The starting design is a nanobody modelled against an XRE-family helix-turn-helix transcriptional regulator from Leucobacter. It lies across a mostly helical surface, with CDR2 at one end of the interface and framework side chains at the other.

Target sequence (possibly one domain of the protein): MVLMRQEIGDVLRDFRLQKGRTLRQVAGEASVALGYLSEVERGQKEASSEILAAVAEALQTPLSVIMGEVSERLAVIEGLSLPISSGVPDTVPAEFVSGYAPALVS

Starting nanobody: EVQLVESGGGLVQPGGSLRLSCAASDYIRSFNSTGWYRQAPGKGREFVAAISRYGLGYYADSVKGRFTISRDNSKNTVYLQMNSLRAEDTAVYYCAARDVSNPGITYWGQGTQVTVSS

The predicted pose of the binder on its target:
């Protein structure tokens, strides 16, 4: 089962590590408890919108970038359920992209 | 037209290493993610590893600690370093890239065979 809070936690941890920051540094800058941030990163707590914004700011990373990465990881994982025929798909099924159609086709 | 060309597959003994390469015909930063899936005979496609356009690598649990994904933007290439290979890693490995401008569109390579056999 794919839980959004697990992917959010993984993405936050990965950006933190990419920037060479410790849990303590980010927690301090975001004004959150170290243990709470640790639980968020491990997907054990669901961070509020305010906490996500504070952590994003501490990471000097726009929240939209963080959420875009979460969306991308979900899309990659969801792609595991698509069958692979002898030909590799070069387009997304129309039903899957109907809510996104203007961006995907233009 | 986007083209992905895999290389680096081959035959290797258990415990050995291989490095796969995926060279893209377009700037690699034009993709939300680039990565690898694999498919063994008679099995479904399995996610292996991917690197986002922000340089974040992420992995299936079955390969964490053994495989490392990296990107060289100057060569427009994504690499998968595979260490401590096991028989169950035997598969055709496909490079795949997801378009930034059209997030539902995925481009696929033709695949490269990796065989781990004593």
């Amino acid at each position: 089962m794919v839980l959004m809070r697990q992917e959010i936690g993984d993405v936050l941890r990965d950006f933190r590590l990419q920037k060479g920051r410790t849990l303590r540094q980010v927690a301090g800058e975001a004004s959150v408890a170290l243990g709470y941030l640790s639980e968020v990163e491990r997907g054990q707590k669901e961070a509020s919108s305010e906490i996500l914004a504070a952590v994003a700011e501490a990471l000097q990373t726009p929240l939209s970038v963080i959420m875009g990465e979460v969306s991308e990881r979900l899309a990659v994982i969801e792609g595991l359920s698509l069958p692979i025929s002898s030909g590799v798909p070069d387009t997304v099924p129309a039903e899957f992209v109907s809510g996104y159609a203007p961006a995907l086709v233009s | 037209e986007v083209q992905l060309v895999e290389s680096g597959g081959g035959l290797v003994q258990p415990g050995g290493s291989l490095r796969l390469s995926c060279a893209a015909s377009d700037y690699i930063r034009s993709f939300n993610s680039t990565g690898w899936y694999r498919q063994a005979p008679g099995k479904g496609r399995e996610f292996v590893a991917a690197i986002s356009r922000y340089g974040l690598g992420y992995y299936a649990d079955s390969v964490k600690g053994r495989f490392t994904i990296s990107r060289d933007n100057s060569k427009n290439t994504v690499y998968l370093q595979m260490n401590s290979l096991r028989a169950e890693d035997t598969a055709v490995y496909y490079c795949a890239a997801r378009d930034v401008s059209n997030p539902g569109i995925t481009y696929w390579g033709q695949g490269t065979q990796v065989t781990v056999s004593s």

Residues are numbered sequentially along each chain, not by an antibody scheme. In the nanobody's CDR2, Y54 and L56 cover a patch around target F15 and Q18, S52 hydrogen bonds to target E69, and Y58 rests on target R73 and V76. Nanobody N32 and S33 (CDR1) and R98 (CDR3) converge on target E72, while framework Y37, R45 and F47 meet the stretch from target V76 to I84.

All structures and binding effects here come from computer prediction, with none measured at the bench. Every mutation is in the nanobody, and each design is built on and compared with the working design, the best so far.

## Design 1: L56V

What happens when L56V shortens a hydrophobic side chain in CDR2?

Result: Predicted binding is weaker. Leucine nestles among target D14, F15, Q18 and E69, whereas the valine variant finds no reliable placement. The shorter side chain may be unable to fill this patch.

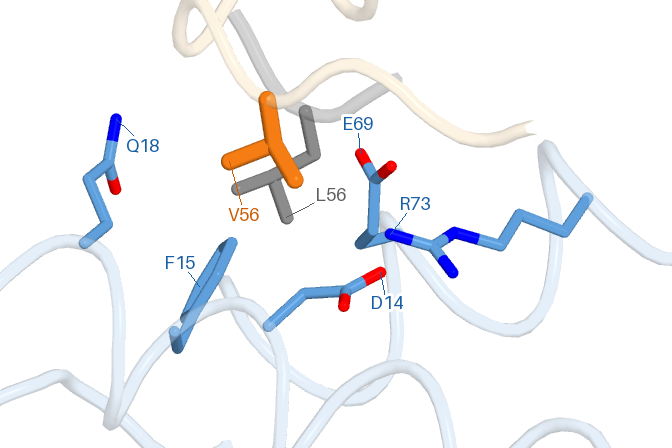
L56V beside target D14, F15, Q18 and E69, with the old side chain gray, the new one orange and target residues blue. These views use one predicted model apiece and draw its polar contacts as dashes; some don't hold up in repeat predictions, and the text doesn't count them.

## Design 2: N32F+G55A

How does N32F+G55A, which enlarges one residue each in CDR1 and CDR2, affect the complex?

Result: The design ranks far lower. Nanobody N32 originally leans on target E72 and G55 grazes target Q18, but the variant has no dependable pose. A nonpolar ring may suit the acidic neighbor poorly, though either mutation could be responsible.

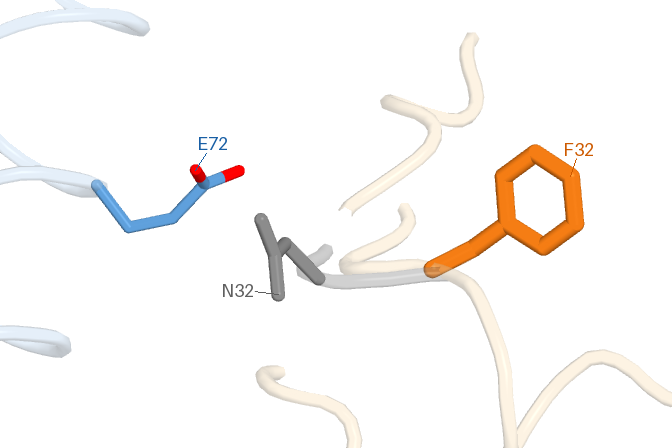
N32F near target E72, with the variant laid onto the earlier pose.

## Design 3: G55N

What does G55N do at the edge of the CDR2 contact?

Result: This is a better predicted binder, and it becomes the working design. The pose shifts, yet asparagine only brushes target Q18, as glycine did. The contacts do not explain the gain.

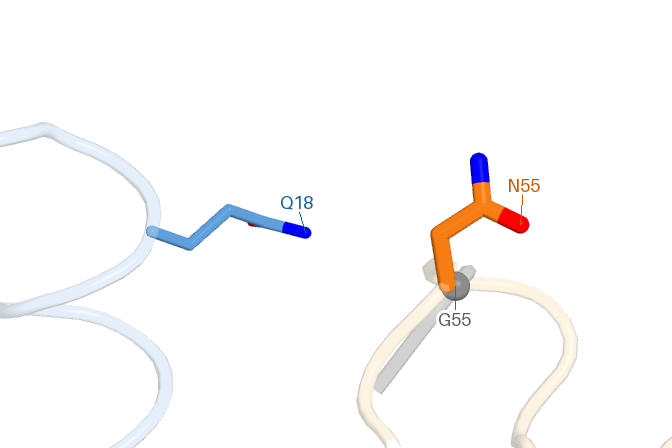
G55N near target Q18, with the old binder laid onto the new pose.

## Design 4: N32Y+R98K

How does N32Y+R98K fare, altering two partners of target E72?

Result: The pair is predicted to be very damaging. Both original side chains touch E72, and the arginine forms a salt bridge with it. The variant cannot be placed with confidence, and the two mutations' effects are inseparable here.

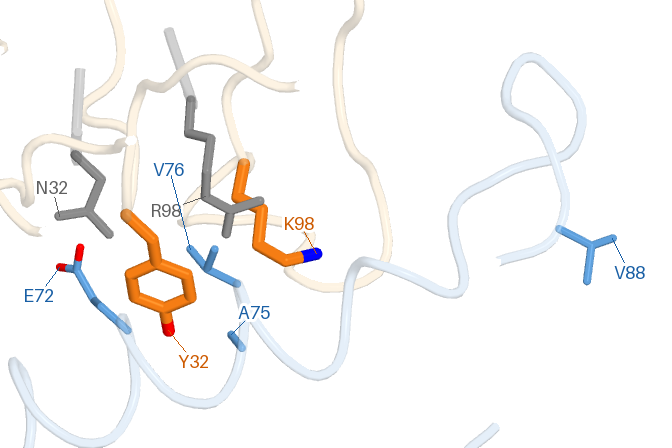
N32Y+R98K with target E72, A75 and V76.

## Design 5: Y58Q

What follows when Y58Q replaces a CDR2 ring with a flexible amide?

Result: The predicted effect is negative. Like tyrosine, glutamine lies against target R73, and it adds a hydrogen bond to that residue's backbone. In the shifted pose, nanobody R45 also bonds to the backbone of target G79. These additions apparently cannot replace a broad aromatic face.

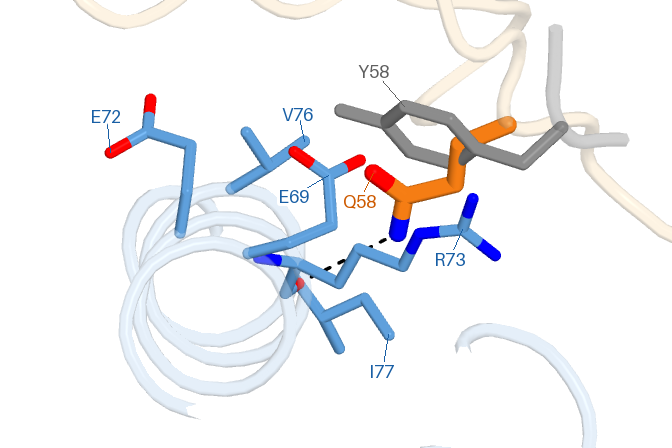
Y58Q with target R73 and V76.

## Design 6: R98Y

What does R98Y, an aromatic in place of a positive charge in CDR3, change?

Result: It gives a poorer predicted binder. Arginine's packing and salt bridge with target E72 give way to tyrosine resting on target V76. The pose adjusts and nanobody Y54 picks up target E69, but the lost charge pair probably matters more.

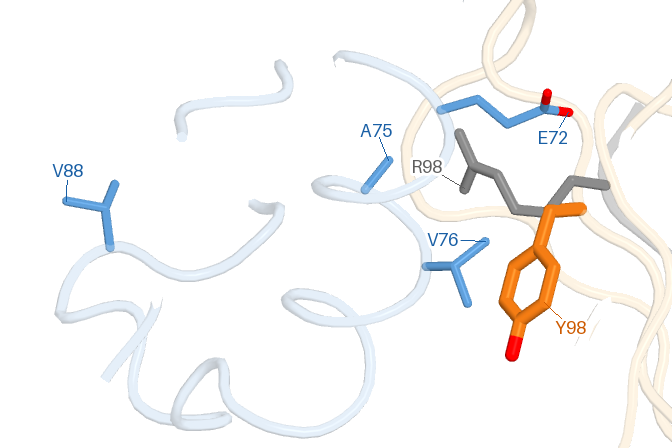
R98Y with target E72, A75 and V76.

## Design 7: S52R

How does S52R behave, bringing a positive charge toward the target's glutamates?

Result: Predicted binding is much weaker. Serine's hydrogen bond to target E69 is replaced by salt bridges to E69 and E72, but the nanobody adopts a different pose, with the new arginine close to target R73. Bulk and like-charge repulsion may outweigh the attraction.

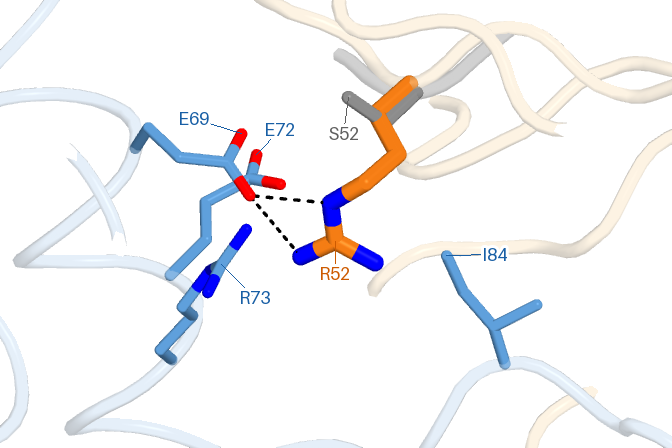
S52R with target E69, E72 and R73, the old binder laid onto the new pose.

## Design 8: Y58F

What happens when Y58F removes the hydroxyl but keeps the ring?

Result: The mutation is predicted to be advantageous and joins G55N in the working design. Tyrosine was contacting only target R73, while phenylalanine reaches both R73 and V76 in a shifted pose. A nonpolar ring plausibly suits the valine and the hydrocarbon stem of the arginine.

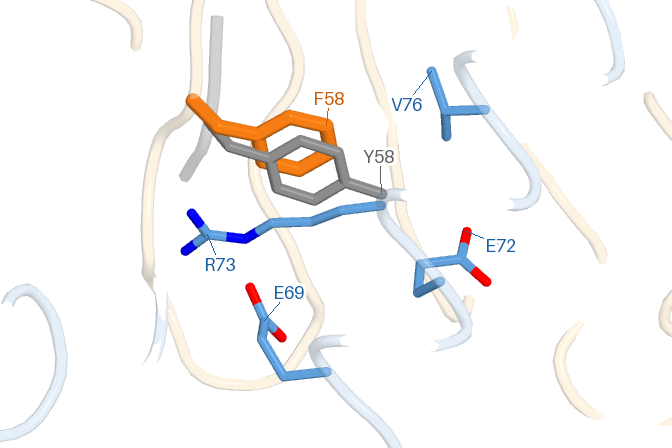
Y58F with target R73 and V76.

## Design 9: Y54L

What is the effect of Y54L, an aliphatic replacement for another CDR2 ring?

Result: The design ranks lower. Leucine retains the contact with target F15 and the backbone hydrogen bond to target Q18, but loses target V65 as the pose moves. It offers no new contact in exchange, which may explain the drop.

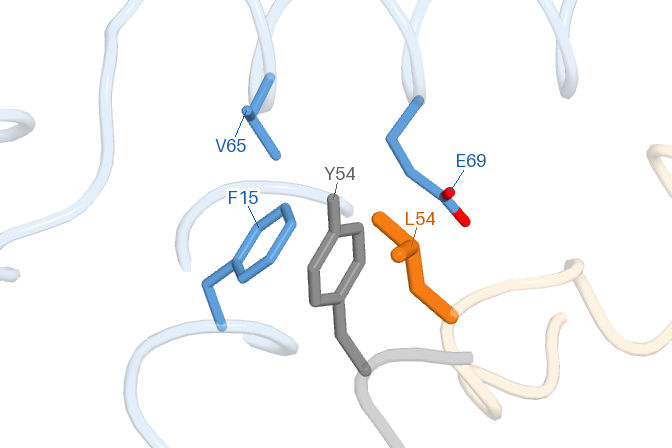
Y54L with target F15, V65 and E69.

## Design 10: I28L+Y54N

How does I28L+Y54N do, pairing a conservative CDR1 swap with a small polar residue in CDR2?

Result: Predicted binding is stronger, and both mutations enter the working design. In the shifted pose, N54 also gives up target V65 and keeps F15 and Q18, but its amide adds a hydrogen bond to target E69. Nanobody position 28 has no consistent target contact before or after. The new bond is a plausible cause, although neither mutation is tested alone.

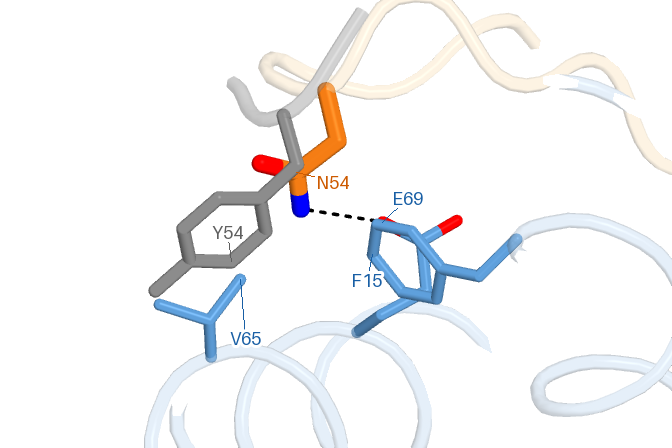
Y54N with target F15, V65 and E69.

## Design 11: R98H+G104Y

What comes of R98H+G104Y, which puts two rings into CDR3?

Result: The predicted effect is negative. The pose shifts, and histidine, shorter and usually uncharged, loses arginine's hold on target E72. Nanobody position 104 makes no lasting contact as glycine or tyrosine. The missing salt bridge is a likely cause, but G104Y may contribute.

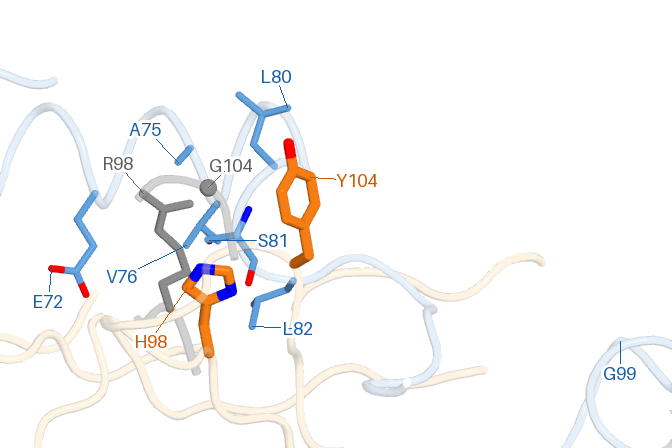
R98H+G104Y with target E72, A75, V76 and L80.

## Design 12: R98Q

What happens with R98Q, which keeps a polar side chain but drops the charge?

Result: This is a poorer predicted binder. Glutamine only skims target E72 and A75, so the salt bridge is gone. Nanobody S33 and R53 gain backbone hydrogen bonds to E72 as the pose adjusts, apparently without making up the loss.

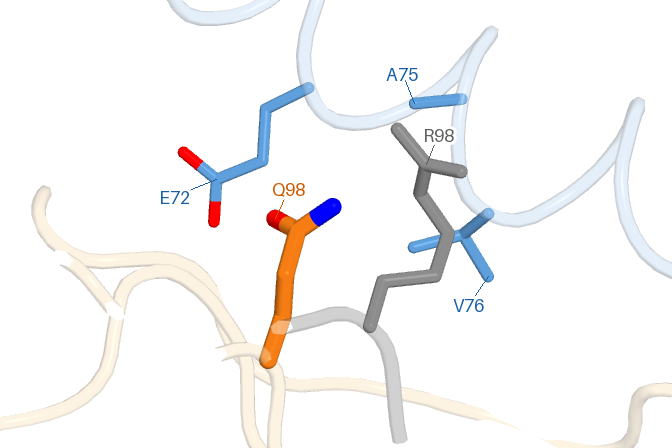
R98Q with target E72, A75 and V76.

## Design 13: I105R

How does I105R, a new charge further along CDR3, affect the design?

Result: It is predicted to be tolerated, ranking about level, and is not carried forward. The pose moves, but neither side chain engages the target consistently, which fits the neutral outcome.

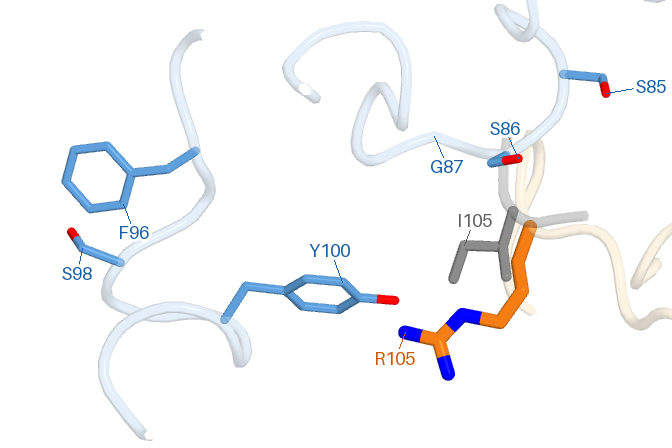
I105R with target S85, S86, G87 and F96.

## Design 14: R98K

What does R98K do on its own, with the positive charge preserved?

Result: Predicted binding is weaker. In the shifted pose, lysine merely grazes target A75 and forms no bridge to target E72, although nanobody S33 gains a backbone hydrogen bond there. Charge alone seems insufficient, suggesting that arginine's reach and flat, branched tip matter too.

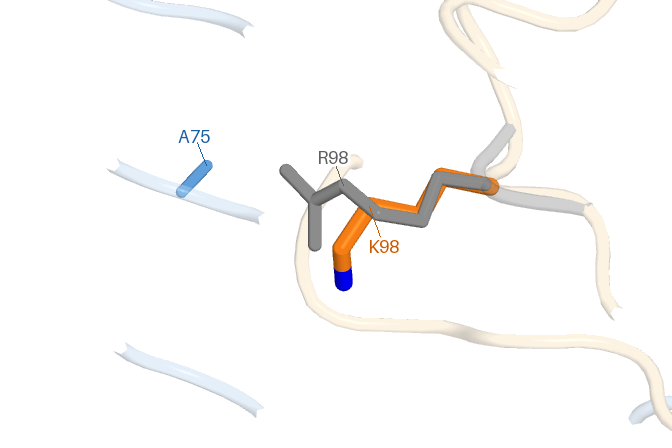
R98K near target A75, with the old binder laid onto the new pose.

## Design 15: S33H+F58N

How does S33H+F58N fare, adding a ring to CDR1 and removing one from CDR2?

Result: It ranks far lower. Serine's hydrogen bond and packing with target E72 are traded for histidine touching target V76, while N58 keeps target R73 but loses V76. As the pose shifts, nanobody N32 gains a hydrogen bond to E72 and R98 stops packing against it. Either mutation could drive the decline.

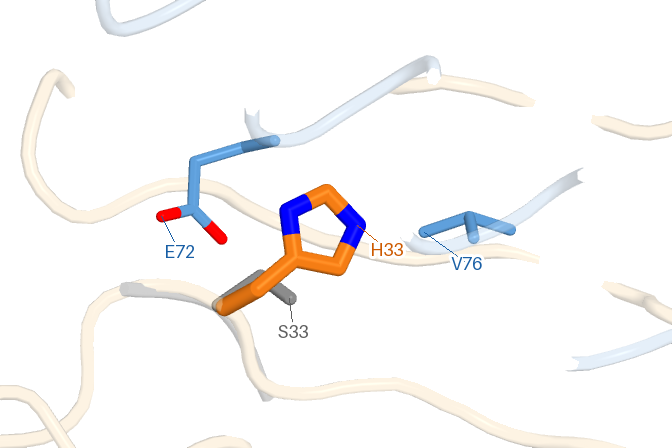
S33H with target E72 and V76, the old binder laid onto the new pose.

## Design 16: S33K+L56K

What happens when S33K+L56K places lysines near acidic target residues?

Result: The pair is predicted to be highly damaging. Nanobody S33 had bonded to target E72, and L56 had fitted against target D14, F15, Q18 and E69. No credible pose emerges for the variant. Lysine may be too long for the first site or too polar for the second.

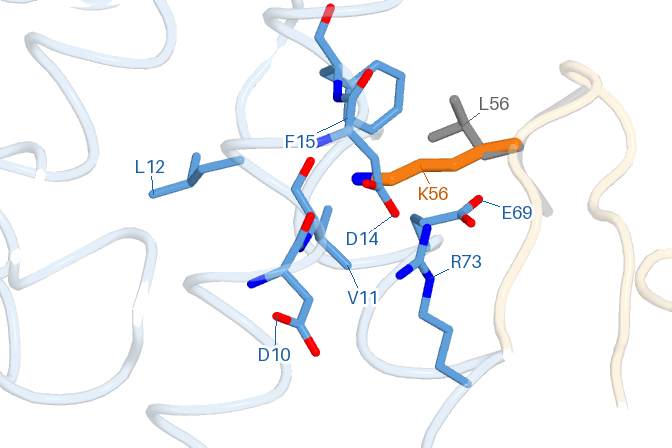
L56K with target D14, F15 and E69, the variant laid onto the earlier pose.

## What the predictions favor

The best design carries I28L+Y54N+G55N+Y58F. It is a far better predicted binder than the start, with a moderately confident modelled interface.

Final nanobody: EVQLVESGGGLVQPGGSLRLSCAASDYLRSFNSTGWYRQAPGKGREFVAAISRNNLGFYADSVKGRFTISRDNSKNTVYLQMNSLRAEDTAVYYCAARDVSNPGITYWGQGTQVTVSS

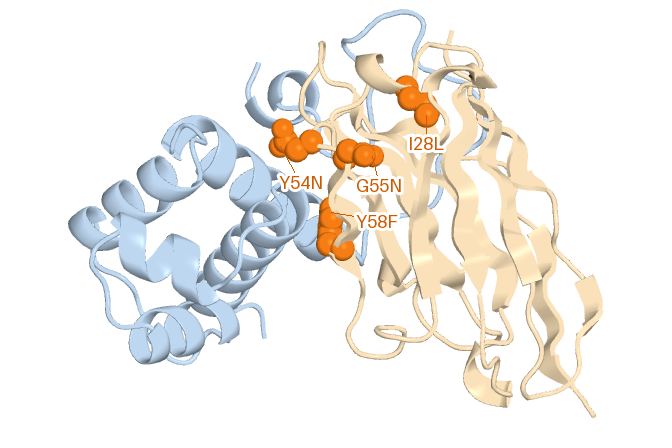
The final complex, with the target pale blue, the binder pale orange and side chains that differ from the start as orange spheres.

At target E72, the predictions favor arginine at nanobody position 98, since every replacement ranks lower, even lysine. Small polar N32 and S33 complete that site. Larger residues there fare badly, though they appear only in paired mutations.

In CDR2, the predictions favor leucine at 56 against the target's F15 patch and phenylalanine at 58 across target R73 and V76. Target E69 takes hydrogen bonds from small, neutral S52 and N54, the latter adopted together with I28L. Asparagine at 55 is favored for unclear reasons. Framework aromatics Y37 and F47, never mutated, cover target V76 and L80.

The changes to avoid are shortening nanobody L56, swapping the ring at 58 for an amide, putting leucine at 54, and adding positive charge just because glutamates are nearby, especially at 52, close to target R73.